Mutating a nanobody against an SGNH hydrolase-type esterase

The starting design was a 115-residue nanobody (VHH) modelled against an SGNH hydrolase-type esterase domain-containing protein from Alphaproteobacteria. All structures and changes in binding described here were predicted by computer, not measured.

Target sequence: MGGASAHADEAKRILVFGDSNSWGWKAKLEAFPVERFGDDERWAGVMATGLGEDYTVIVDGLNGRTTDLDFGEDLGALAAEDFNGAKDLPEVLAKNLPLDLVVVMLGTNDAQAQFDRNADQVAQGAMHLVDIVRNINGGVLTTYGTPKVLLVTPPPMGDISKTPLSANMAGGVEISQQFADAFDRAAKLANVPVFDAGSVIGTSGIDGIHLTAEEHAILGKAVAKQIEAGVLVN

Starting nanobody sequence: QVQLQESGGGLVQPGGSLRLSCAASGSISSYYLLGWYRQPPGKQREWVATITLYGRTAYADSVKGRFAISRDNAKNTVYLQMNDLKPEDTAVYYCNAFDFTDNSWGQGTQVTVSS

A model of the two together, with the target as the first chain:
Amino acid sequence: MGGASAHADEAKRILVFGDSNSWGWKAKLEAFPVERFGDDERWAGVMATGLGEDYTVIVDGLNGRTTDLDFGEDLGALAAEDFNGAKDLPEVLAKNLPLDLVVVMLGTNDAQAQFDRNADQVAQGAMHLVDIVRNINGGVLTTYGTPKVLLVTPPPMGDISKTPLSANMAGGVEISQQFADAFDRAAKLANVPVFDAGSVIGTSGIDGIHLTAEEHAILGKAVAKQIEAGVLVN
Amino acid sequence: QVQLQESGGGLVQPGGSLRLSCAASGSISSYYLLGWYRQPPGKQREWVATITLYGRTAYADSVKGRFAISRDNAKNTVYLQMNDLKPEDTAVYYCNAFDFTDNSWGQGTQVTVSS
Repeated sequence: MGGASAHADEAKRILVFGDSNSWGWKAKLEAFPVERFGDDERWAGVMATGLGEDYTVIVDGLNGRTTDLDFGEDLGALAAEDFNGAKDLPEVLAKNLPLDLVVVMLGTNDAQAQFDRNADQVAQGAMHLVDIVRNINGGVLTTYGTPKVLLVTPPPMGDISKTPLSANMAGGVEISQQFADAFDRAAKLANVPVFDAGSVIGTSGIDGIHLTAEEHAILGKAVAKQIEAGVLVN
Repeated sequence: QVQLQESGGGLVQPGGSLRLSCAASGSISSYYLLGWYRQPPGKQREWVATITLYGRTAYADSVKGRFAISRDNAKNTVYLQMNDLKPEDTAVYYCNAFDFTDNSWGQGTQVTVSS
């Protein structure tokens, strides 16, 4: 360990790439307009606090983001393809390089009824993102190294029977209950580190889709511990 | 902003039916979510039914199989057909329209189910 050398500019750089749960969607009865947890309450912010000042954490969460699927239509200010994680990730990487680690938590929005995916297909969408990270090469006119990847399996959805968001999630709870096994199988075949968020949290809040403040805190601490245990550090 | 006005509420006996209407002052064809909520006496407002831009519908478990939401874009109107009404359906019913630039609520219409 290097100790007190002058390395403030050499903090390890982590990108969190996710959806509404990484953006910090705070669930409420009406669903819309969306409310948001504070920066230090969201799981990636909790993770950053746990890791401390030797790390810089960049959070790129987008409400509705899928692994690699276009929406069927434009939504709000964005075009249908803007929700496709695989289309967005190359630009996000290029803007934020150099990176030591990319943490991906996506898949919940793939379970929307419009996409007709089973859990193995969702896991393959997540592996598409891993492949993009592993093949990002140098950035735009730069020669930065390839980041490592940590896959975080989204937790299963809970009780969606009391939210208008259930209209888009028919069958999605059942699909999400299979995420742990599907993501584990895919990640092991590709030798990708994977952490199952469902091993430490569920989604017990009012809408059954979005994390509570406590679930954010638990997940953030757990992922920080995973990173400190050697995903990034030899 | 669209203005919403509910109608069709009233007093009905258990087992009866009502059809609520929500008339909009402008086009609803682009609204991502249209829905009905209700506030029972002394309780918090709760979700009842939603119809998406895609035409998909969803219902709270307490009304599933008894209520049906629909939209008529040509008339700029959202409906809630309520069948087999029960005393616990007594509430003020509100409609809601959301299209990312507009989140509009109606003023509510009273439904009372009592013998």

Residues are numbered sequentially along each chain, not by an antibody scheme. The nanobody's CDR1 lay against the target's Phe32, Leu75 and Asn168, and CDR2 reached Glu73, Gln114 and a helix carrying Pro164 and Ala167. CDR3 covered target Phe32, Pro33, Leu75 and Gly76. The framework also took part, with Trp47 against target residues 162 to 164, and Tyr37, Arg45 and Trp105 around target Leu29 and Glu30. This design was the first running best, and each new design was made from, and compared with, the running best of the moment.

1. R56G+F100L+N103R was computed to be strongly unfavorable. In the starting design, Arg56 of CDR2 had rested against target Gln114, while in CDR3 Phe100 had covered target Leu75 and Gly76 and Asn103 had met target Pro33. The mutant could not be placed reliably on the target, so its contacts were unknown and no single mutation could be blamed.

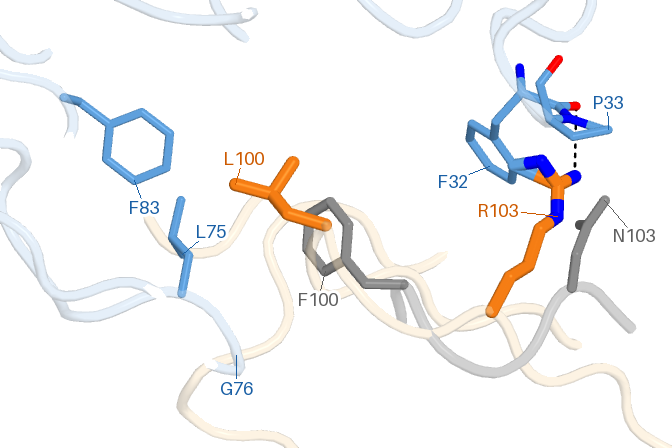
N103R and F100L near target Phe32, Pro33, Leu75 and Gly76, with old side chains in gray, new ones in orange and target residues in blue. Here and below, any dashes link polar atoms that lie close in one sampled model; the text goes by what most predictions agree on, which may be fewer bonds.

2. N103D alone also came out as strongly unfavorable in the computation. Asn103 had lain against target Pro33, and with aspartate there was no dependable model of the complex. The two side chains are nearly the same shape, so the likely cost was a negative charge beside the nonpolar target residues Phe32 and Pro33.

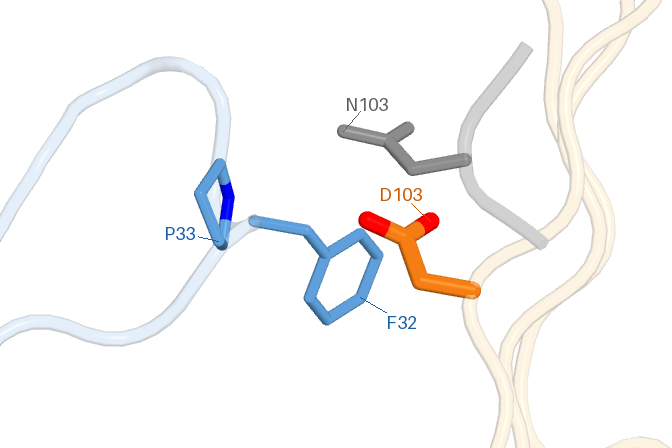
N103D beside target Phe32 and Pro33.

3. F100L by itself was computed to be unfavorable. Leucine kept the contact with target Leu75 but no longer reached Gly76. A flat aromatic ring can lie over the exposed backbone of a glycine, and the smaller, branched side chain apparently covered this loop less well.

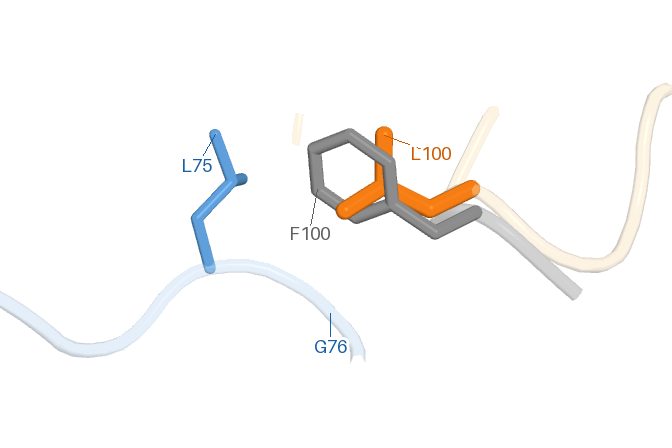
F100L with target Leu75 and Gly76.

4. The computed effect of F100G was likewise unfavorable. With the side chain gone, this CDR3 position had no lasting contact with target Leu75, Gly76 or anything else. Together with the leucine result, this suggested that the phenyl ring supplied useful hydrophobic burial.

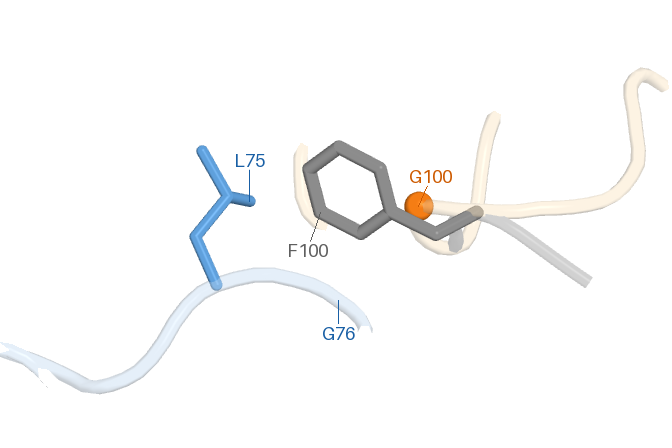
F100G with target Leu75 and Gly76.

5. R56T, in CDR2, was computed to be unfavorable. The shorter side chain traded target Gln114 for Ala113. Nearby, binder Thr50 and Thr52 gained contact with target Ala167, and Leu53 with target Glu73, but framework residues Tyr37 and Trp105 drew away from target Glu30. In this setting the losses seemed to outweigh the gains.

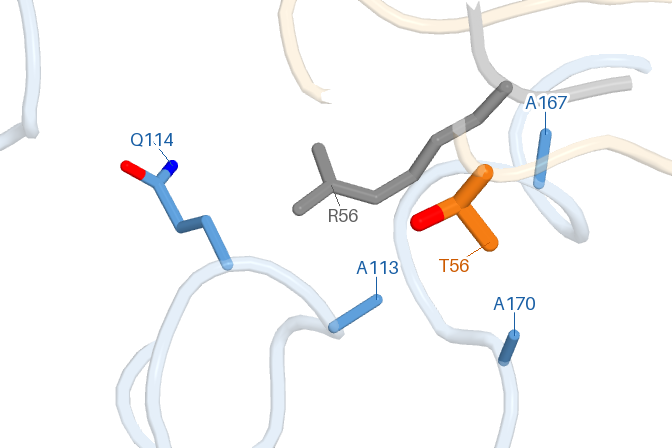
R56T among target Ala113, Gln114, Ala167 and Ala170.

6. For Y32F+R56P+F100K, the computed change was strongly unfavorable. The binder's Tyr32, in CDR1, had lain against target Phe32 and Leu75 and formed a hydrogen bond with Asn168. The mutations removed its hydroxyl, constrained the CDR2 backbone with proline and put a charge where Phe100 had covered target Leu75. Any of these could have hurt, and the predicted placement was too uncertain to inspect.

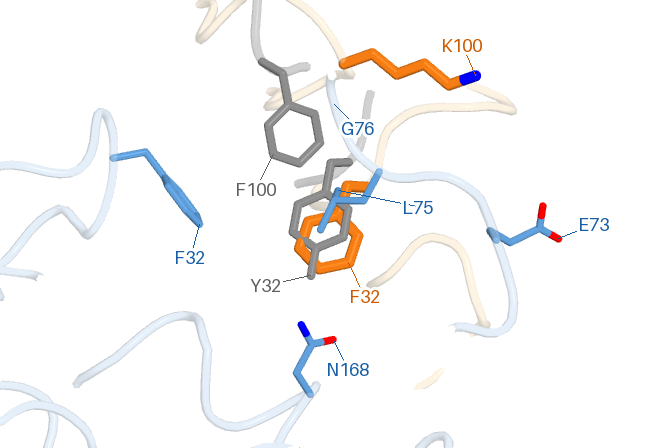
Y32F and F100K near target Phe32, Leu75, Gly76 and Asn168.

7. Y32W+R56W+T57D was computed to be strongly unfavorable. The binder's Trp32 still met target Phe32 and Leu75 and added Leu165, but lacked the hydrogen bond to Asn168. Trp56 touched target Ala113 instead of Gln114, and Asp57 only grazed target Ala167, as threonine had. Extra aromatic bulk may have been a poor exchange for a polar anchor, though the three effects could not be separated.

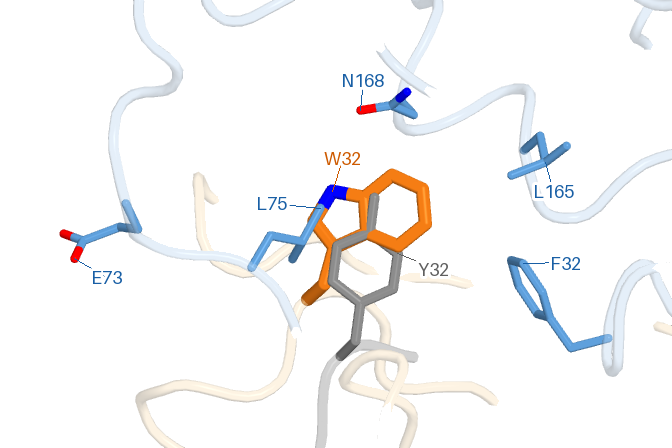
Y32W among target Phe32, Leu75, Leu165 and Asn168.

8. Y32L+R56K+T57V gave another strongly unfavorable computed result. Leucine offered neither the ring nor the hydroxyl of the binder's Tyr32, lysine shortened the side chain that had reached target Gln114, and valine replaced a threonine at the fringe of target Ala167. No trustworthy binding arrangement emerged to show which mattered most.

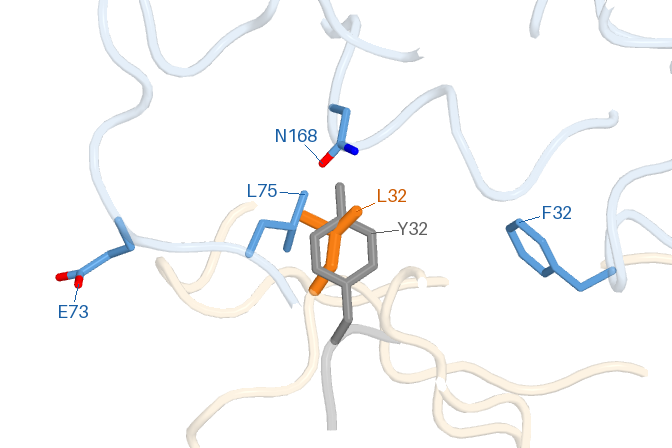
Y32L near target Phe32, Glu73, Leu75 and Asn168.

9. R56K on its own was computed to be unfavorable. Lysine kept the positive charge but gave up the contact with target Gln114 and merely brushed Ala113 and Ala167. In the starting arrangement, arginine's reach and flat guanidinium group therefore seemed to matter more than charge alone.

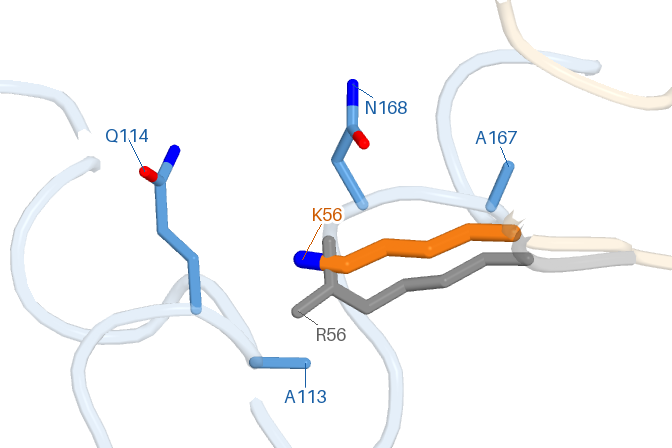
R56K near target Ala113, Gln114 and Ala167.

10. The combination Y54H+T57W+F98Y was unfavorable by computation. In CDR2, His54 kept tyrosine's contact with target Glu73 and added a hydrogen bond to it, while Trp57 remained marginal to target Ala167. In CDR3, Tyr98 lay against target Phe32 as phenylalanine had. These contacts did not explain the decline, and the starting design remained the running best.

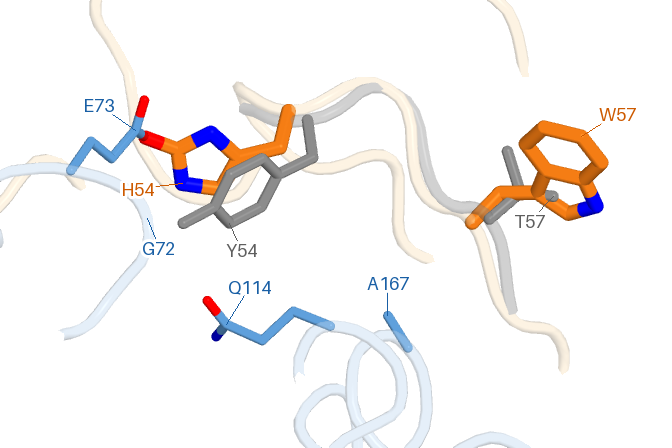
Y54H and T57W near target Glu73, Gln114 and Ala167.

11. S29R+S30G+L33N, all in CDR1, was computed to be favorable. Neither serine had made a stable contact. Now Arg29 formed a salt bridge with target Glu73, Gly30 skimmed target residues 74 to 76, and Asn33 exchanged leucine's contact with target Phe32 for a hydrogen bond to Asn168. The nanobody also shifted. Its Tyr32 gained contact with target Phe71 and a hydrogen bond to Gln112, while Tyr54, Phe100 and Trp105 left target Glu73, Gly76 and Glu30, respectively. Better polar pairing plausibly drove the gain, but no mutation was tested alone. This design became the running best.

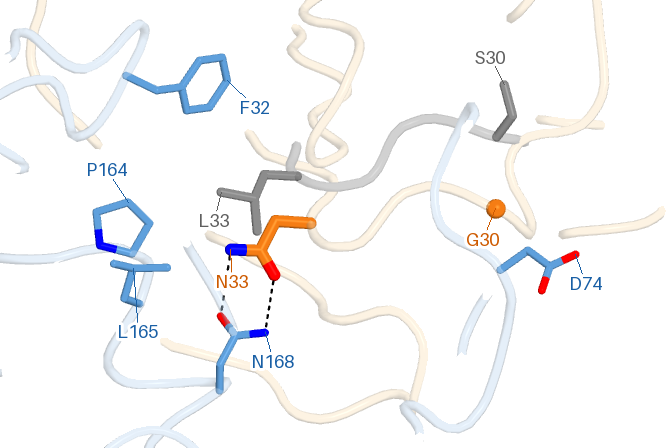
L33N and S30G with target Phe32, Asp74, Pro164 and Asn168.

12. R29Y+G30K+T52W was computed to be strongly unfavorable. It removed the arginine paired with target Glu73, put a long side chain where Gly30 approached the target loop, and placed tryptophan where Thr52 of CDR2 had fitted against target Ala167 and Asn168. Lost charge pairing and crowding were both plausible causes, but the complex could not be modelled with confidence.

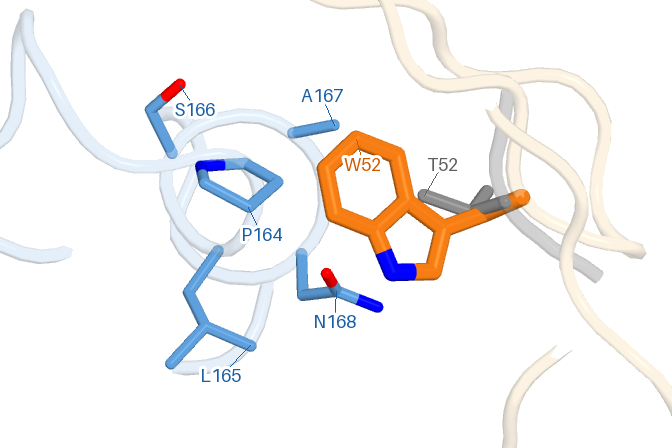
T52W, overlaid on the earlier design's pose, beside target residues Pro164 to Asn168.

13. F100S proved strongly unfavorable in the computation. In the shifted arrangement, Phe100 had nestled among target Asn63, Gly64, Phe71, Leu75 and Phe83. The serine mutant had no well-defined position on the target. A small polar side chain presumably could not fill this largely hydrophobic site, in keeping with the leucine and glycine results.

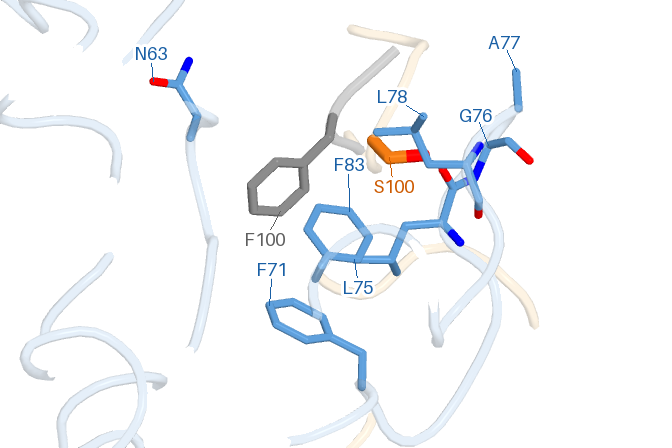
F100S, overlaid on the earlier design's pose, among target Asn63, Phe71, Leu75 and Phe83.

14. Y32R+Y54R+N103W was computed to be strongly unfavorable. Both new arginines formed salt bridges with target Glu73, but the one from Arg29 disappeared. Binder position 32 kept target Leu75 while losing Phe71, Asn168 and the hydrogen bond to Gln112. Position 54 kept its hydrogen bond to the backbone of target Gly72 but lost Gln114, and Trp103 settled more closely against target Phe32 and Pro33. The arginines may simply have competed for one carboxylate, at the price of the tyrosines' broader contacts.

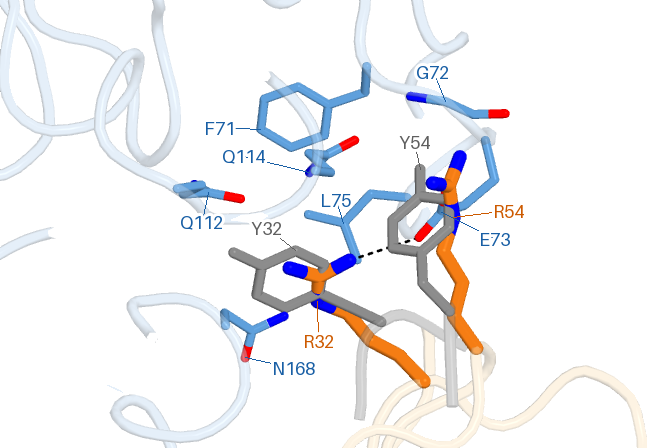
Y32R and Y54R around target Phe71, Gly72, Glu73, Gln112 and Gln114.

15. The computed effect of Y54S+R56T+D102S was favorable. Ser54 gave up tyrosine's hydrogen bonds to target Gly72 and Gln114, retaining only a light touch on the latter. Thr56 brushed target Ala113, Ala167 and Ala170, where arginine had leaned on Ala113. In CDR3, Ser102 grazed target Phe32, whereas aspartate had made no steady contact. Meanwhile binder Tyr32, Thr50 and Ala58 gained packing against target Gln112, Ala167 and Ser166, respectively. Smaller side chains may have let CDR2 sit closer, or removing a charge near target Phe32 may have helped. R56T had been unfavorable in design 5, so either its context had changed its effect or its partners outweighed it. All three were carried into the running best.

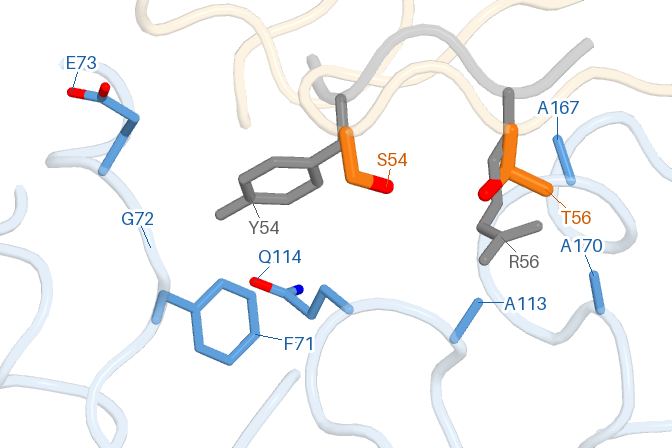
R56T and Y54S near target Gly72, Ala113, Gln114, Ala167 and Ala170.

16. T52S was computed to be favorable. Serine kept threonine's contacts with target Ala167 and Asn168. Around it, binder Leu53 moved from target Glu73 to Gln114, Ser54 closed on Gln114, and Thr56 firmed up against target Ala113. Removing one methyl group probably let CDR2 settle more snugly against the target helices. This design became the running best.

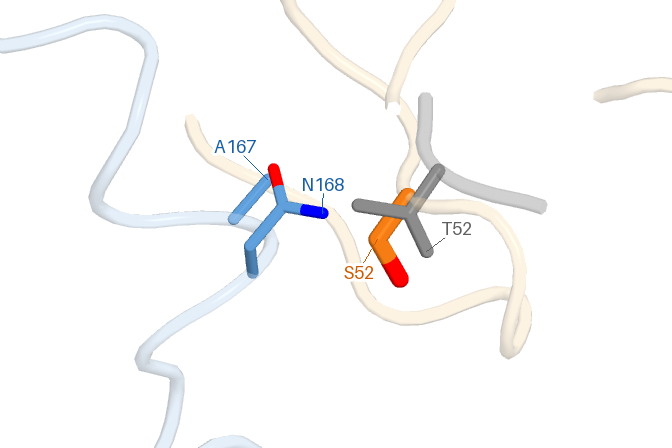
T52S against target Ala167 and Asn168.

17. G30N+I51F+S54D was computed to be strongly unfavorable. Asn30 stayed at the margin of target residues 73 to 75, Phe51 lost isoleucine's faint contact with target Ala167, and Asp54 added a hydrogen bond to the backbone of target Gln114. However, binder Thr50 left target Pro164, Leu53 returned from Gln114 to Glu73, and Thr56 moved from Ala113 to Ala167. The mutations together appeared to unseat CDR2, and the new hydrogen bond did not compensate.

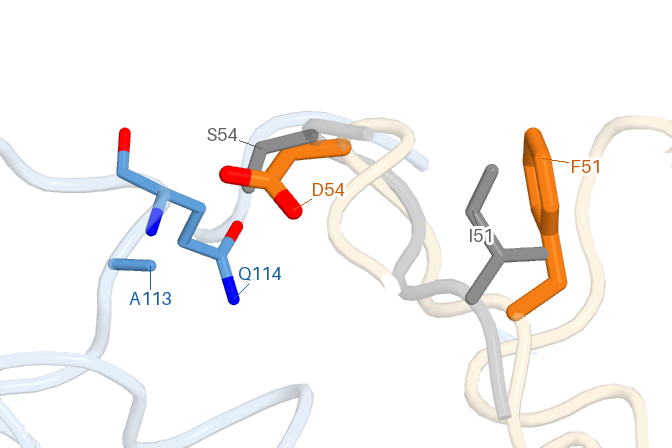
S54D and I51F near target Ala113 and Gln114.

The best design overall was design 16, carrying S29R+S30G+L33N+T52S+Y54S+R56T+D102S. Relative to the start it was computed to be strongly favorable, and its interface was predicted with confidence.

Final nanobody sequence: QVQLQESGGGLVQPGGSLRLSCAASGSIRGYYNLGWYRQPPGKQREWVATISLSGTTAYADSVKGRFAISRDNAKNTVYLQMNDLKPEDTAVYYCNAFDFTSNSWGQGTQVTVSS

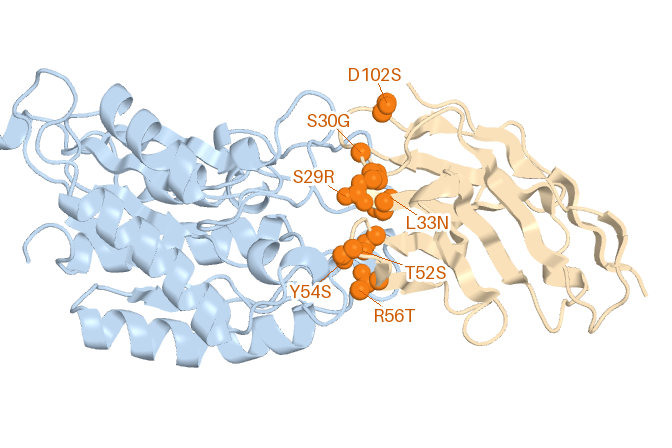
The final complex, with the target in pale blue, the nanobody in pale orange and side chains that differ from the start as orange spheres.

For this target, the predictions favored an aromatic core with well-placed polar partners. Binder Phe100 lay against target Phe71, Leu75 and Phe83, and leucine, glycine and serine were each unfavorable there. Binder Tyr32 combined packing on target Phe71, Leu75 and Leu165 with hydrogen bonds to Gln112 and Asn168. Every design that replaced it fared poorly, though all carried other mutations too. Also in CDR1, the favored set was Arg29 paired with target Glu73, glycine at position 30, and Asn33 bonded to target Asn168.

In CDR2, the predictions favored small side chains against the target's alanine-bearing helices. The evidence was clearest for Ser52, while Ser54 and Thr56 were favored only as part of a combination, after CDR1 had changed. Around the edges, binder Phe98 and Asn103 covered target Phe32, Trp47 rested on target residues 162 to 164, and Asp61 paired with target Lys162.

The predictions argued against shrinking Phe100 or placing a negative charge at binder position 103. Less directly, they disfavored bulk at positions 30 and 52 and several arginines crowded around target Glu73. An added hydrogen bond or salt bridge did not guarantee stronger predicted binding, particularly when it came at the expense of the surrounding fit.